# Mutating a minibinder against a DNA methyltransferase

The target was a bacterial methylated-DNA–protein-cysteine methyltransferase.

Target sequence: MTAPSAKQTSKSREVVWQWFTKTAPLIRWDVIASPLGALYIALTDEGLCNLDFAVAEEHFLQHIDPMARTERDSKDTKKIAGQLEDYFAGKRTAFDLPLDLSRVTTFQYHVLRTTQTIPAGTMWTYGQVAKAIGKPKASRAVGQALGRNPVPIVVPCHRVVASNGQLGGYSGGGGVESKKLLLRLENAL

Starting binder: MTTESVIRRANEILSRFYRKADEAVREGDEDKLFDAGVEAILKIRALQNEVMESDKNLNPALDYLDRSLYTIHIVYMEKLEELRS

A model of the two together, with the target as the first chain:
């Protein structure tokens, strides 16, 4: 009988195993109407993982996870859709939804979580977000992280603007015109 | 740091992974294959964070790194199937 081989650390293997299983999960998705046009939403068992608009359906599906099995499902997405409908109707400004941010980098995670704290009707600068995450010189990197936000609106990257009063070039889908619409809805413009 | 330098570093990680994965298949060693995948994923994710945190806008590099994670997953699953067959 041979001795067992040296074992790998269980924490590293468990973390990577969970990542592998999440890169091939069943992703449930739906589309709702909005003032921004068709609004695509996708969720995993952990929560909302993607929100996009101003895109074709096949573009959305190709970009959420090319390995995932996807299923259109208005039942599991109903809570997310309901909160978004209430938001566009002016009935809410904050979301109570679990998010699946497992695929963002550590830096991006901190940027997005900090951005979630910005109230509707308020605008921060990229520098203010950088300062709040403890990296005051990283305002450009904050802009890069916000430009790749997988769940715009819910994580309100539109509330972050340039210090010169310009809206900046980073927002969720739909560009600066979508950013203006969201800010006006929130009475920030 | 440049897009080209990031891609070169990613390709070095991928090449190392391919070698280790092929060795694992030849040896019939699933633990070695998994360890090679873990190493490659962790190195790519560290590079993603380094690029994201830089004060340069390197979206094409970030896109390449996203694809690199996908590639590691596909190759791992193919090699696992080959090893178990």
């Amino acid at each position: 009988m041979t001795a067992p081989s040296a074992k790998q650390t269980s924490k590293s293997r468990e973390v990577v195993w969970q990542w592998f299983t999440k890169t091939a999960p069943l992703i449930r998705w739906d589309v709702i109407a909005s003032p921004l046009g068709a609004l695509y939403i996708a969720l995993t068992d952990e929560g909302l993982c993607n929100l996009d608009f101003a895109v074709a359906e096949e573009h959305f599906l190709q970009h959420i996870d090319p390995m995932a099995r996807t299923e259109r499902d208005s039942k599991d997405t109903k809570k997310i859709a309901g909160q978004l409908e209430d938001y566009f109707a002016g009935k809410r400004t904050a979301f109570d939804l679990p998010l699946d941010l497992s695929r963002v980098t550590t830096f991006q995670y901190h940027v997005l979580r900090t951005t979630q704290t910005i109230p509707a009707g308020t605008m921060w600068t990229y520098g203010q977000v950088a300062k709040a995450i403890g990296k005051p010189k990283a305002s450009r990197a904050v802009g890069q992280a916000l430009g790749r936000n997988p769940v715009p609106i819910v994580v309100p990257c539109h509330r972050v603007v340039a210090s010169n009063g310009q809206l900046g070039g980073y927002s969720g889908g739909g560009g600066v015109e979508s950013k203006k619409l969201l800010l006006r809805l929130e009475n920030a413009l | 740091m440049t897009t080209e330098s990031v891609i070169r570093r990613a390709n070095e990680i991928l090449s190392r992974f391919y070698r280790k994965a092929d060795e694992a298949v030849r040896e019939g060693d699933e633990d070695k294959l998994f360890d090679a995948g873990v190493e490659a994923i962790l190195k790519i994710r560290a590079l993603q964070n380094e690029v994201m945190e830089s004060d340069k806008n390197l979206n094409p590099a970030l896109d390449y790194l996203d694809r690199s994670l996908y590639t590691i997953h596909i190759v791992y699953m193919e090699k696992l199937e080959e090893l178990r067959s």

All structures and binding effects described here were computed, not measured.

## F34L+E53R

In the starting binder, F34 on helix 2 lay against the target's R13, W17 and F20, while E53 touched target F107 and formed a salt bridge with K135. Under F34L+E53R, the interface was predicted to become far weaker, so the start remained the working design.

No reliable bound structure emerged. Removing an aromatic ring or placing a positive charge beside a lysine could each have been responsible.

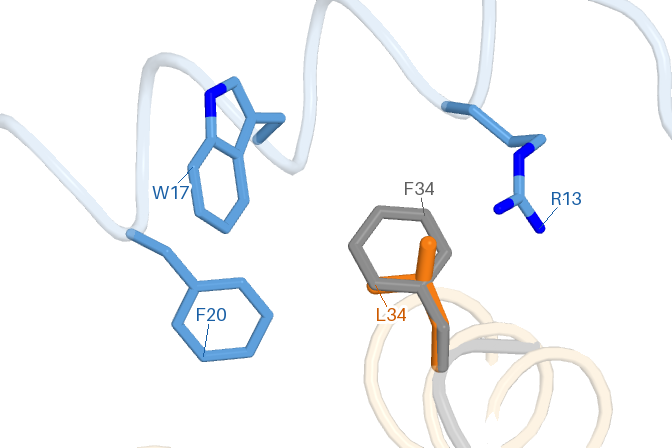
F34L overlaid on the earlier design's pose, with the old side chain gray, the new one orange and target R13, W17 and F20 blue. Throughout, dashed lines are the polar contacts of just the one model drawn; the text follows the consensus of the predictions, so the two can differ.

## D55G+K56L

Binder loop residues D55 and K56 made backbone hydrogen bonds to target R140 and Q144, respectively. The predicted effect of D55G+K56L on binding was favorable, and both mutations entered the working design.

Both bonds survived. Binder I41 and Y70 gained contacts with target V16 and R103, while binder L58 and L62 let go of target Q144. Glycine's flexibility may have helped the loop settle, but neither mutation was tested alone.

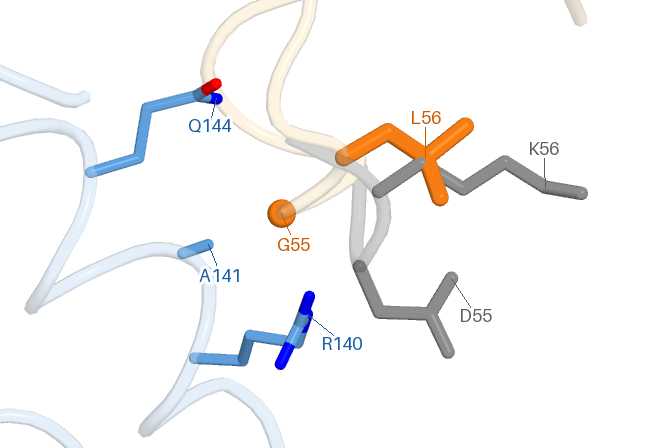
D55G+K56L with target R140, A141 and Q144.

## Y76F

Y76, on binder helix 3, rested against target F20. With Y76F, the binder was modelled as binding more tightly than the working design, and the mutation was kept.

F76 touched both V16 and F20 on the target. Nearby, binder E30 and D31 formed salt bridges with target R13 in place of binder D35. Dropping the hydroxyl probably suited the ring's hydrophobic surroundings.

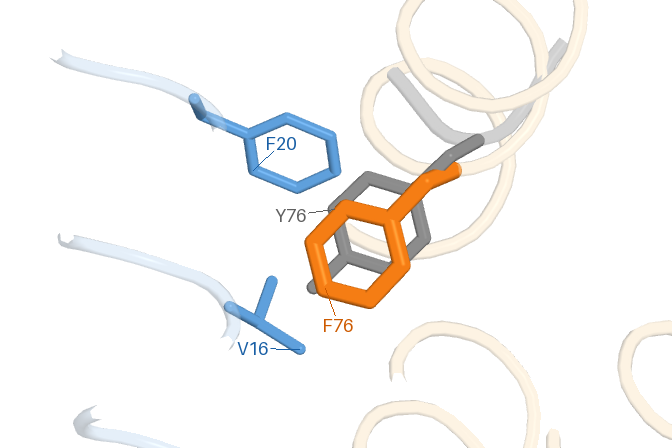
Y76F with target V16 and F20.

## I41F+D63P

Binder I41 sat against target W19 and F20, and binder D63 paired with target R148. Through I41F+D63P, predicted affinity fell, and the pair was discarded.

F41 touched target V16 and W19 but not F20, while P63 made no lasting contact. Proline removed a salt bridge and may have strained helix 3, although the larger ring at 41 could also have contributed.

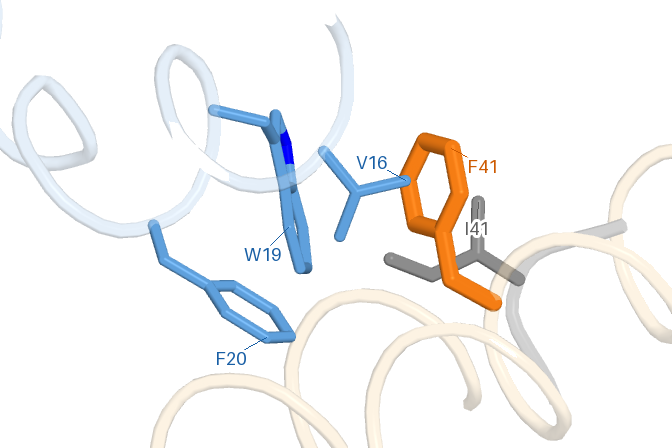
I41F with target V16, W19 and F20.

## L62D

L62, on binder helix 3, leaned on target R148. Under L62D, the modelled interface became weaker, so leucine stayed.

D62 formed a salt bridge with R148, but the binder shifted, its D35 losing target S12 and its V38 losing target S12 and V15. The new charge pair apparently did not make up for the disturbed fit.

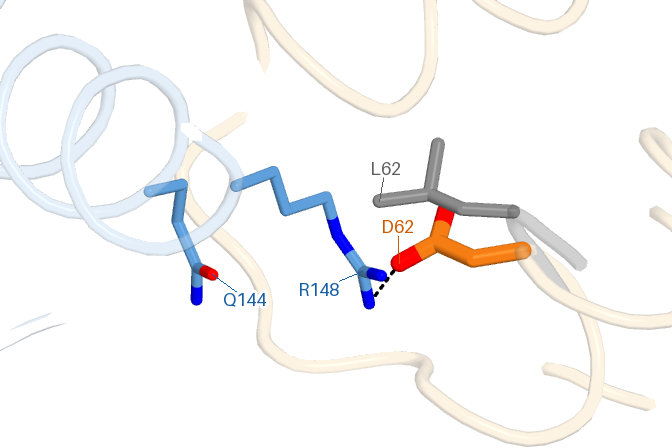
L62D with target Q144 and R148.

## G55Y

The binder's loop glycine, G55, only grazed target R140 and A141. The computed verdict on G55Y was strongly unfavorable, and glycine was retained.

The variant could not be placed confidently on the target, leaving no contacts to interpret. Since both aspartate and glycine had been accommodated here, tyrosine may simply have been too bulky.

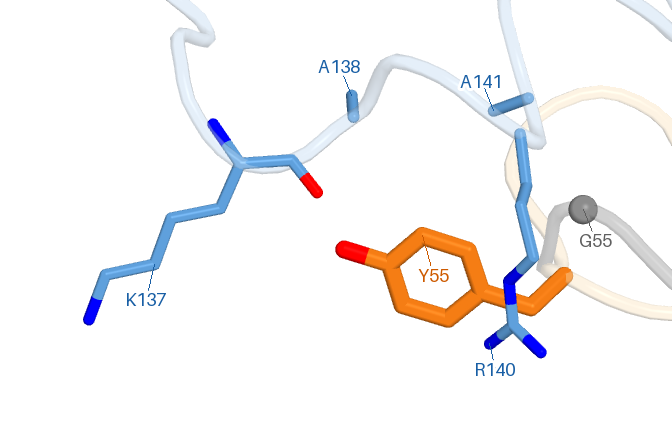
G55Y overlaid on the earlier design's pose, with target K137, A138, R140 and A141.

## N59Q

N59, near the start of binder helix 3, hydrogen-bonded to target R148. N59Q gave a binder predicted to be far looser than the working design, and it was rejected.

Q59 hardly brushed R148, and some distant contacts with target S12 and R13 disappeared. Glutamine carries the same amide on a longer chain, suggesting that the bond depended on precise reach.

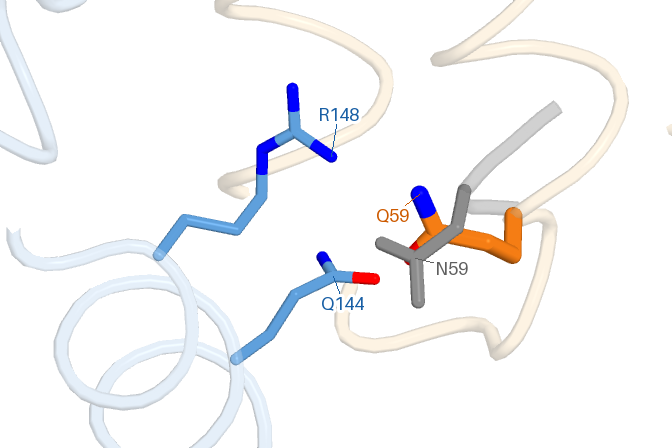
N59Q with target Q144 and R148.

## H73Y

H73, on binder helix 3, nestled against target F20 and M67. With H73Y, expected affinity dropped, and the working design stood.

Y73 touched the same two residues, so the contacts did not explain the decline. The larger ring may have fitted less comfortably.

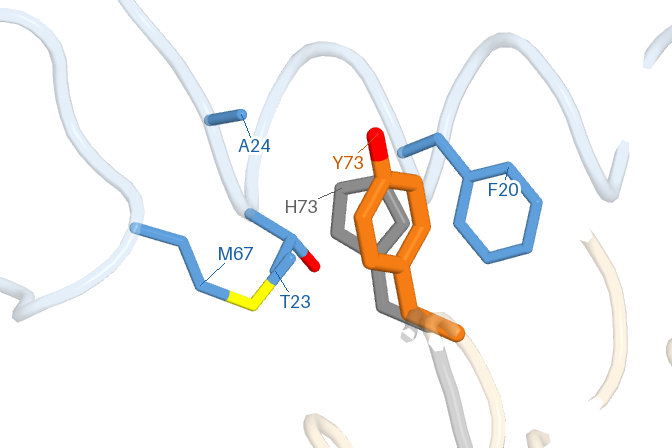
H73Y with target F20, T23, A24 and M67.

## L62E

This variant placed glutamate where binder L62 met target R148. Under L62E, the interface was predicted to weaken, and the mutation was set aside.

E62 both lay against R148 and formed a salt bridge with it. Yet the binder shifted again, gaining some contacts while losing others with target S12 and R13. Binder D63 and D66 already paired with R148, so another acid may have pulled the helix out of position.

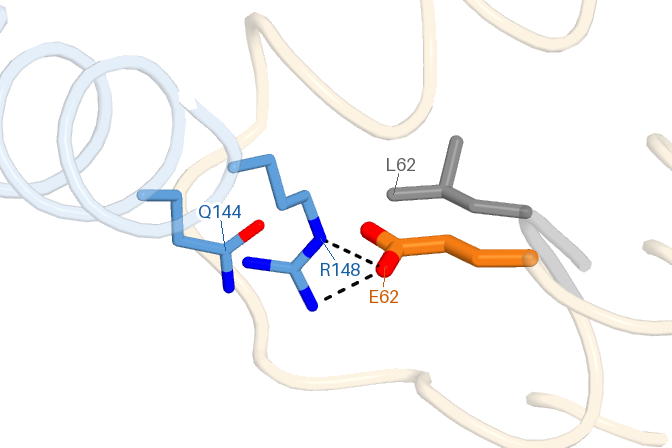
L62E with target Q144 and R148.

## D35E

D35, on binder helix 2, hydrogen-bonded to target S12. The predicted effect of D35E was neutral, and it was not carried forward.

E35 gave up that bond and only skimmed target Q8. The bond to S12 therefore seemed to contribute little.

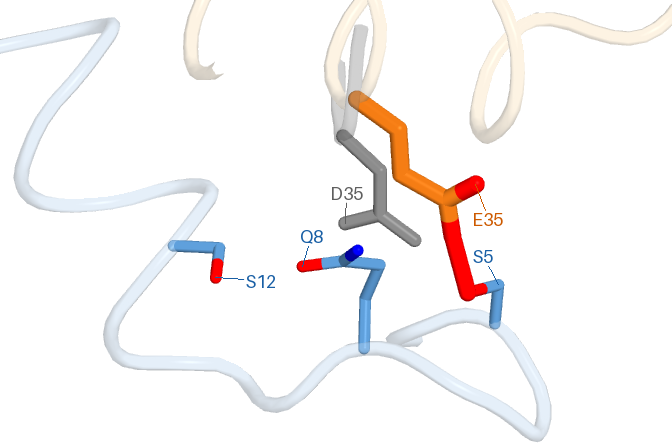
D35E with target S5, Q8 and S12.

## V38A

V38, on binder helix 2, contacted S12, V15 and V16 on a target helix. The V38A variant was computed to bind more tightly and became the new working design.

A38 still touched S12 and V15. Binder I41 and L42 now reached target V16 and V15, respectively, and binder L56 made a backbone hydrogen bond to target Q144. The smaller side chain probably let the helices sit closer together.

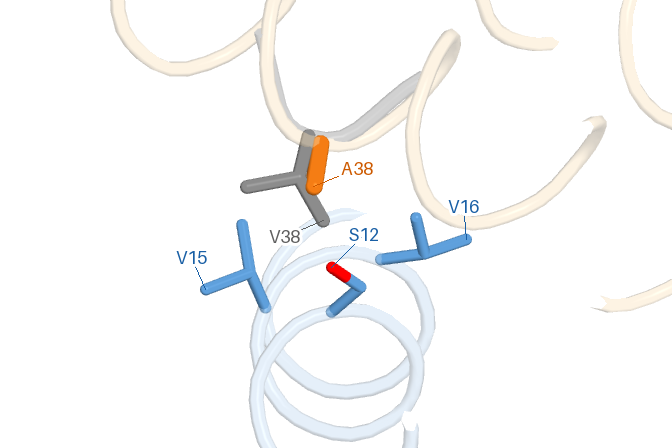
V38A with target S12, V15 and V16.

## F34Y+N49D

Binder F34 lay against target R13, V16 and W17. Binder N49 touched target T105 and hydrogen-bonded to it and to the backbone of T106 and F107. Through F34Y+N49D, predicted affinity held steady, and neither mutation was adopted.

D49 preserved the hydrogen bonds. Y34 kept target R13 and V16 but lost W17, which also parted from binder M77 and L80. Both replacements resembled the originals in shape, which may explain the tolerance.

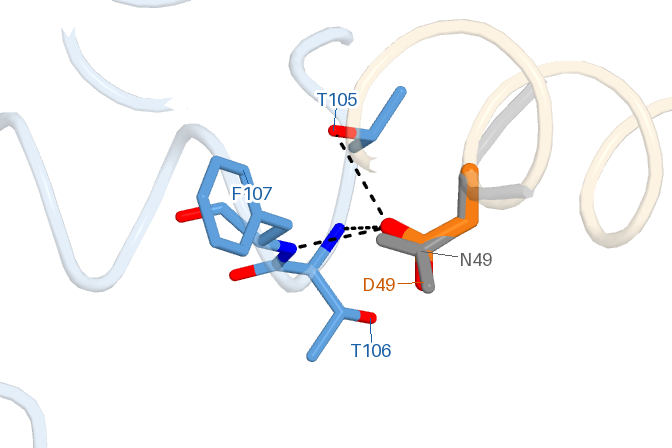
N49D with target T105, T106 and F107.

## H73L

In the working design, H73 now hydrogen-bonded to target T23 as well as touching F20 and M67. Under H73L, the computed interface became weaker, so histidine stayed.

L73 contacted all three but could not make the hydrogen bond, and binder I41 lost target F20. Together with the tyrosine result, this suggested a preference for a compact, polar ring.

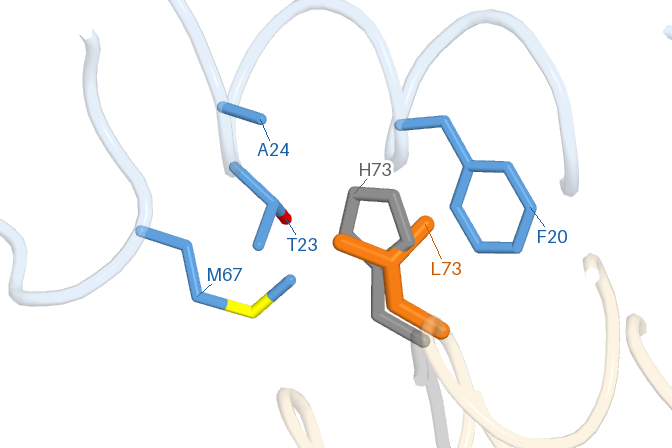
H73L with target F20, T23, A24 and M67.

## I41F+H73V

Binder I41 touched target V16, W19 and F20, while binder H73 engaged target F20, T23 and M67. The prediction for I41F+H73V was unfavorable, and the working design was unchanged.

F41 again missed F20, V73 touched histidine's partners without a hydrogen bond, and binder F34, M77 and L80 all lost target W17. The result matched the other substitutions at 73, but the two mutations' effects could not be separated.

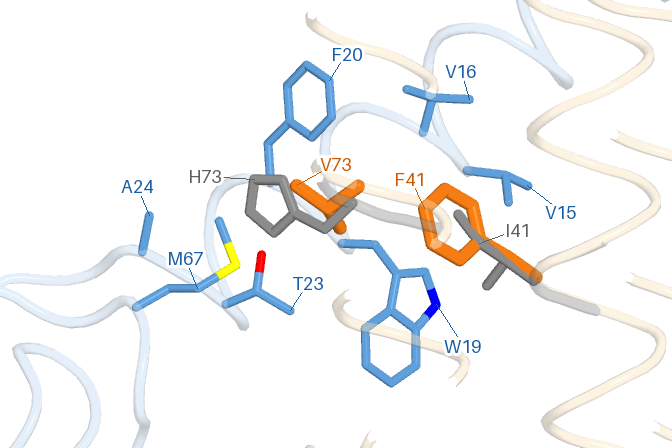
I41F+H73V with target V15, V16, W19, F20, T23, A24 and M67.

## N49D

This variant changed only binder N49, the hydrogen-bond partner of target T105 and the backbone of T106 and F107. With N49D, the binder was predicted to hold about as tightly as the working design, which kept its asparagine.

D49 maintained those bonds and also rested against T106, while binder M52 gained target F107. Either side chain can accept hydrogen bonds, which probably mattered more than charge.

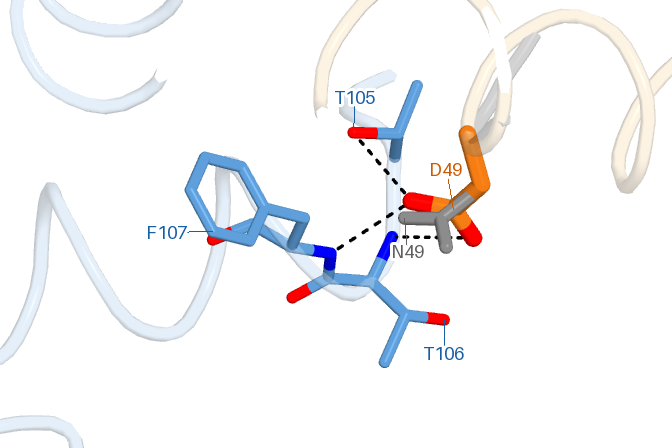
N49D beside target T105, T106 and F107.

## The design with V38A+D55G+K56L+Y76F

The best design carried these four mutations and was predicted to bind far better than the start, with a confidently modelled interface.

Final binder: MTTESVIRRANEILSRFYRKADEAVREGDEDKLFDAGAEAILKIRALQNEVMESGLNLNPALDYLDRSLYTIHIVFMEKLEELRS

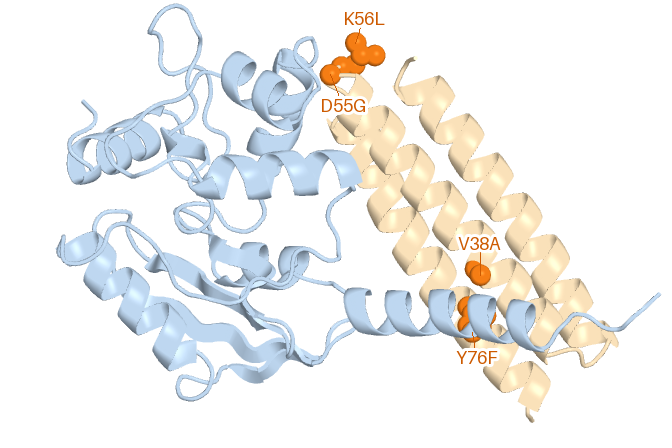
The final complex, with the target pale blue, the binder pale orange and side chains that differ from the start as orange spheres.

## What this target wanted from a binder

Against the target helix bearing V16, W17, W19 and F20, the predictions favored a hydrophobic binder face: an aromatic ring at 34, a small residue at 38 and phenylalanine at 76. Isoleucine remained the safer choice at 41, though it was never changed alone. At 73, histidine was preferred to tyrosine or leucine.

Around target R148, the models favored asparagine at binder position 59 and leucine at 62, alongside acids at 63 and 66. Binder E30 and D31 paired with target R13, and binder E53 with target K135. Binder R45 and a short hydrogen-bond acceptor at 49 held the target's backbone, while the binder's loop did best with G55 and L56 together.

The predictions argued against a bulky ring at 55, a longer amide at 59 and acids at 62, even though those acids added a salt bridge. They also disfavored F34L+E53R and both combinations containing I41F.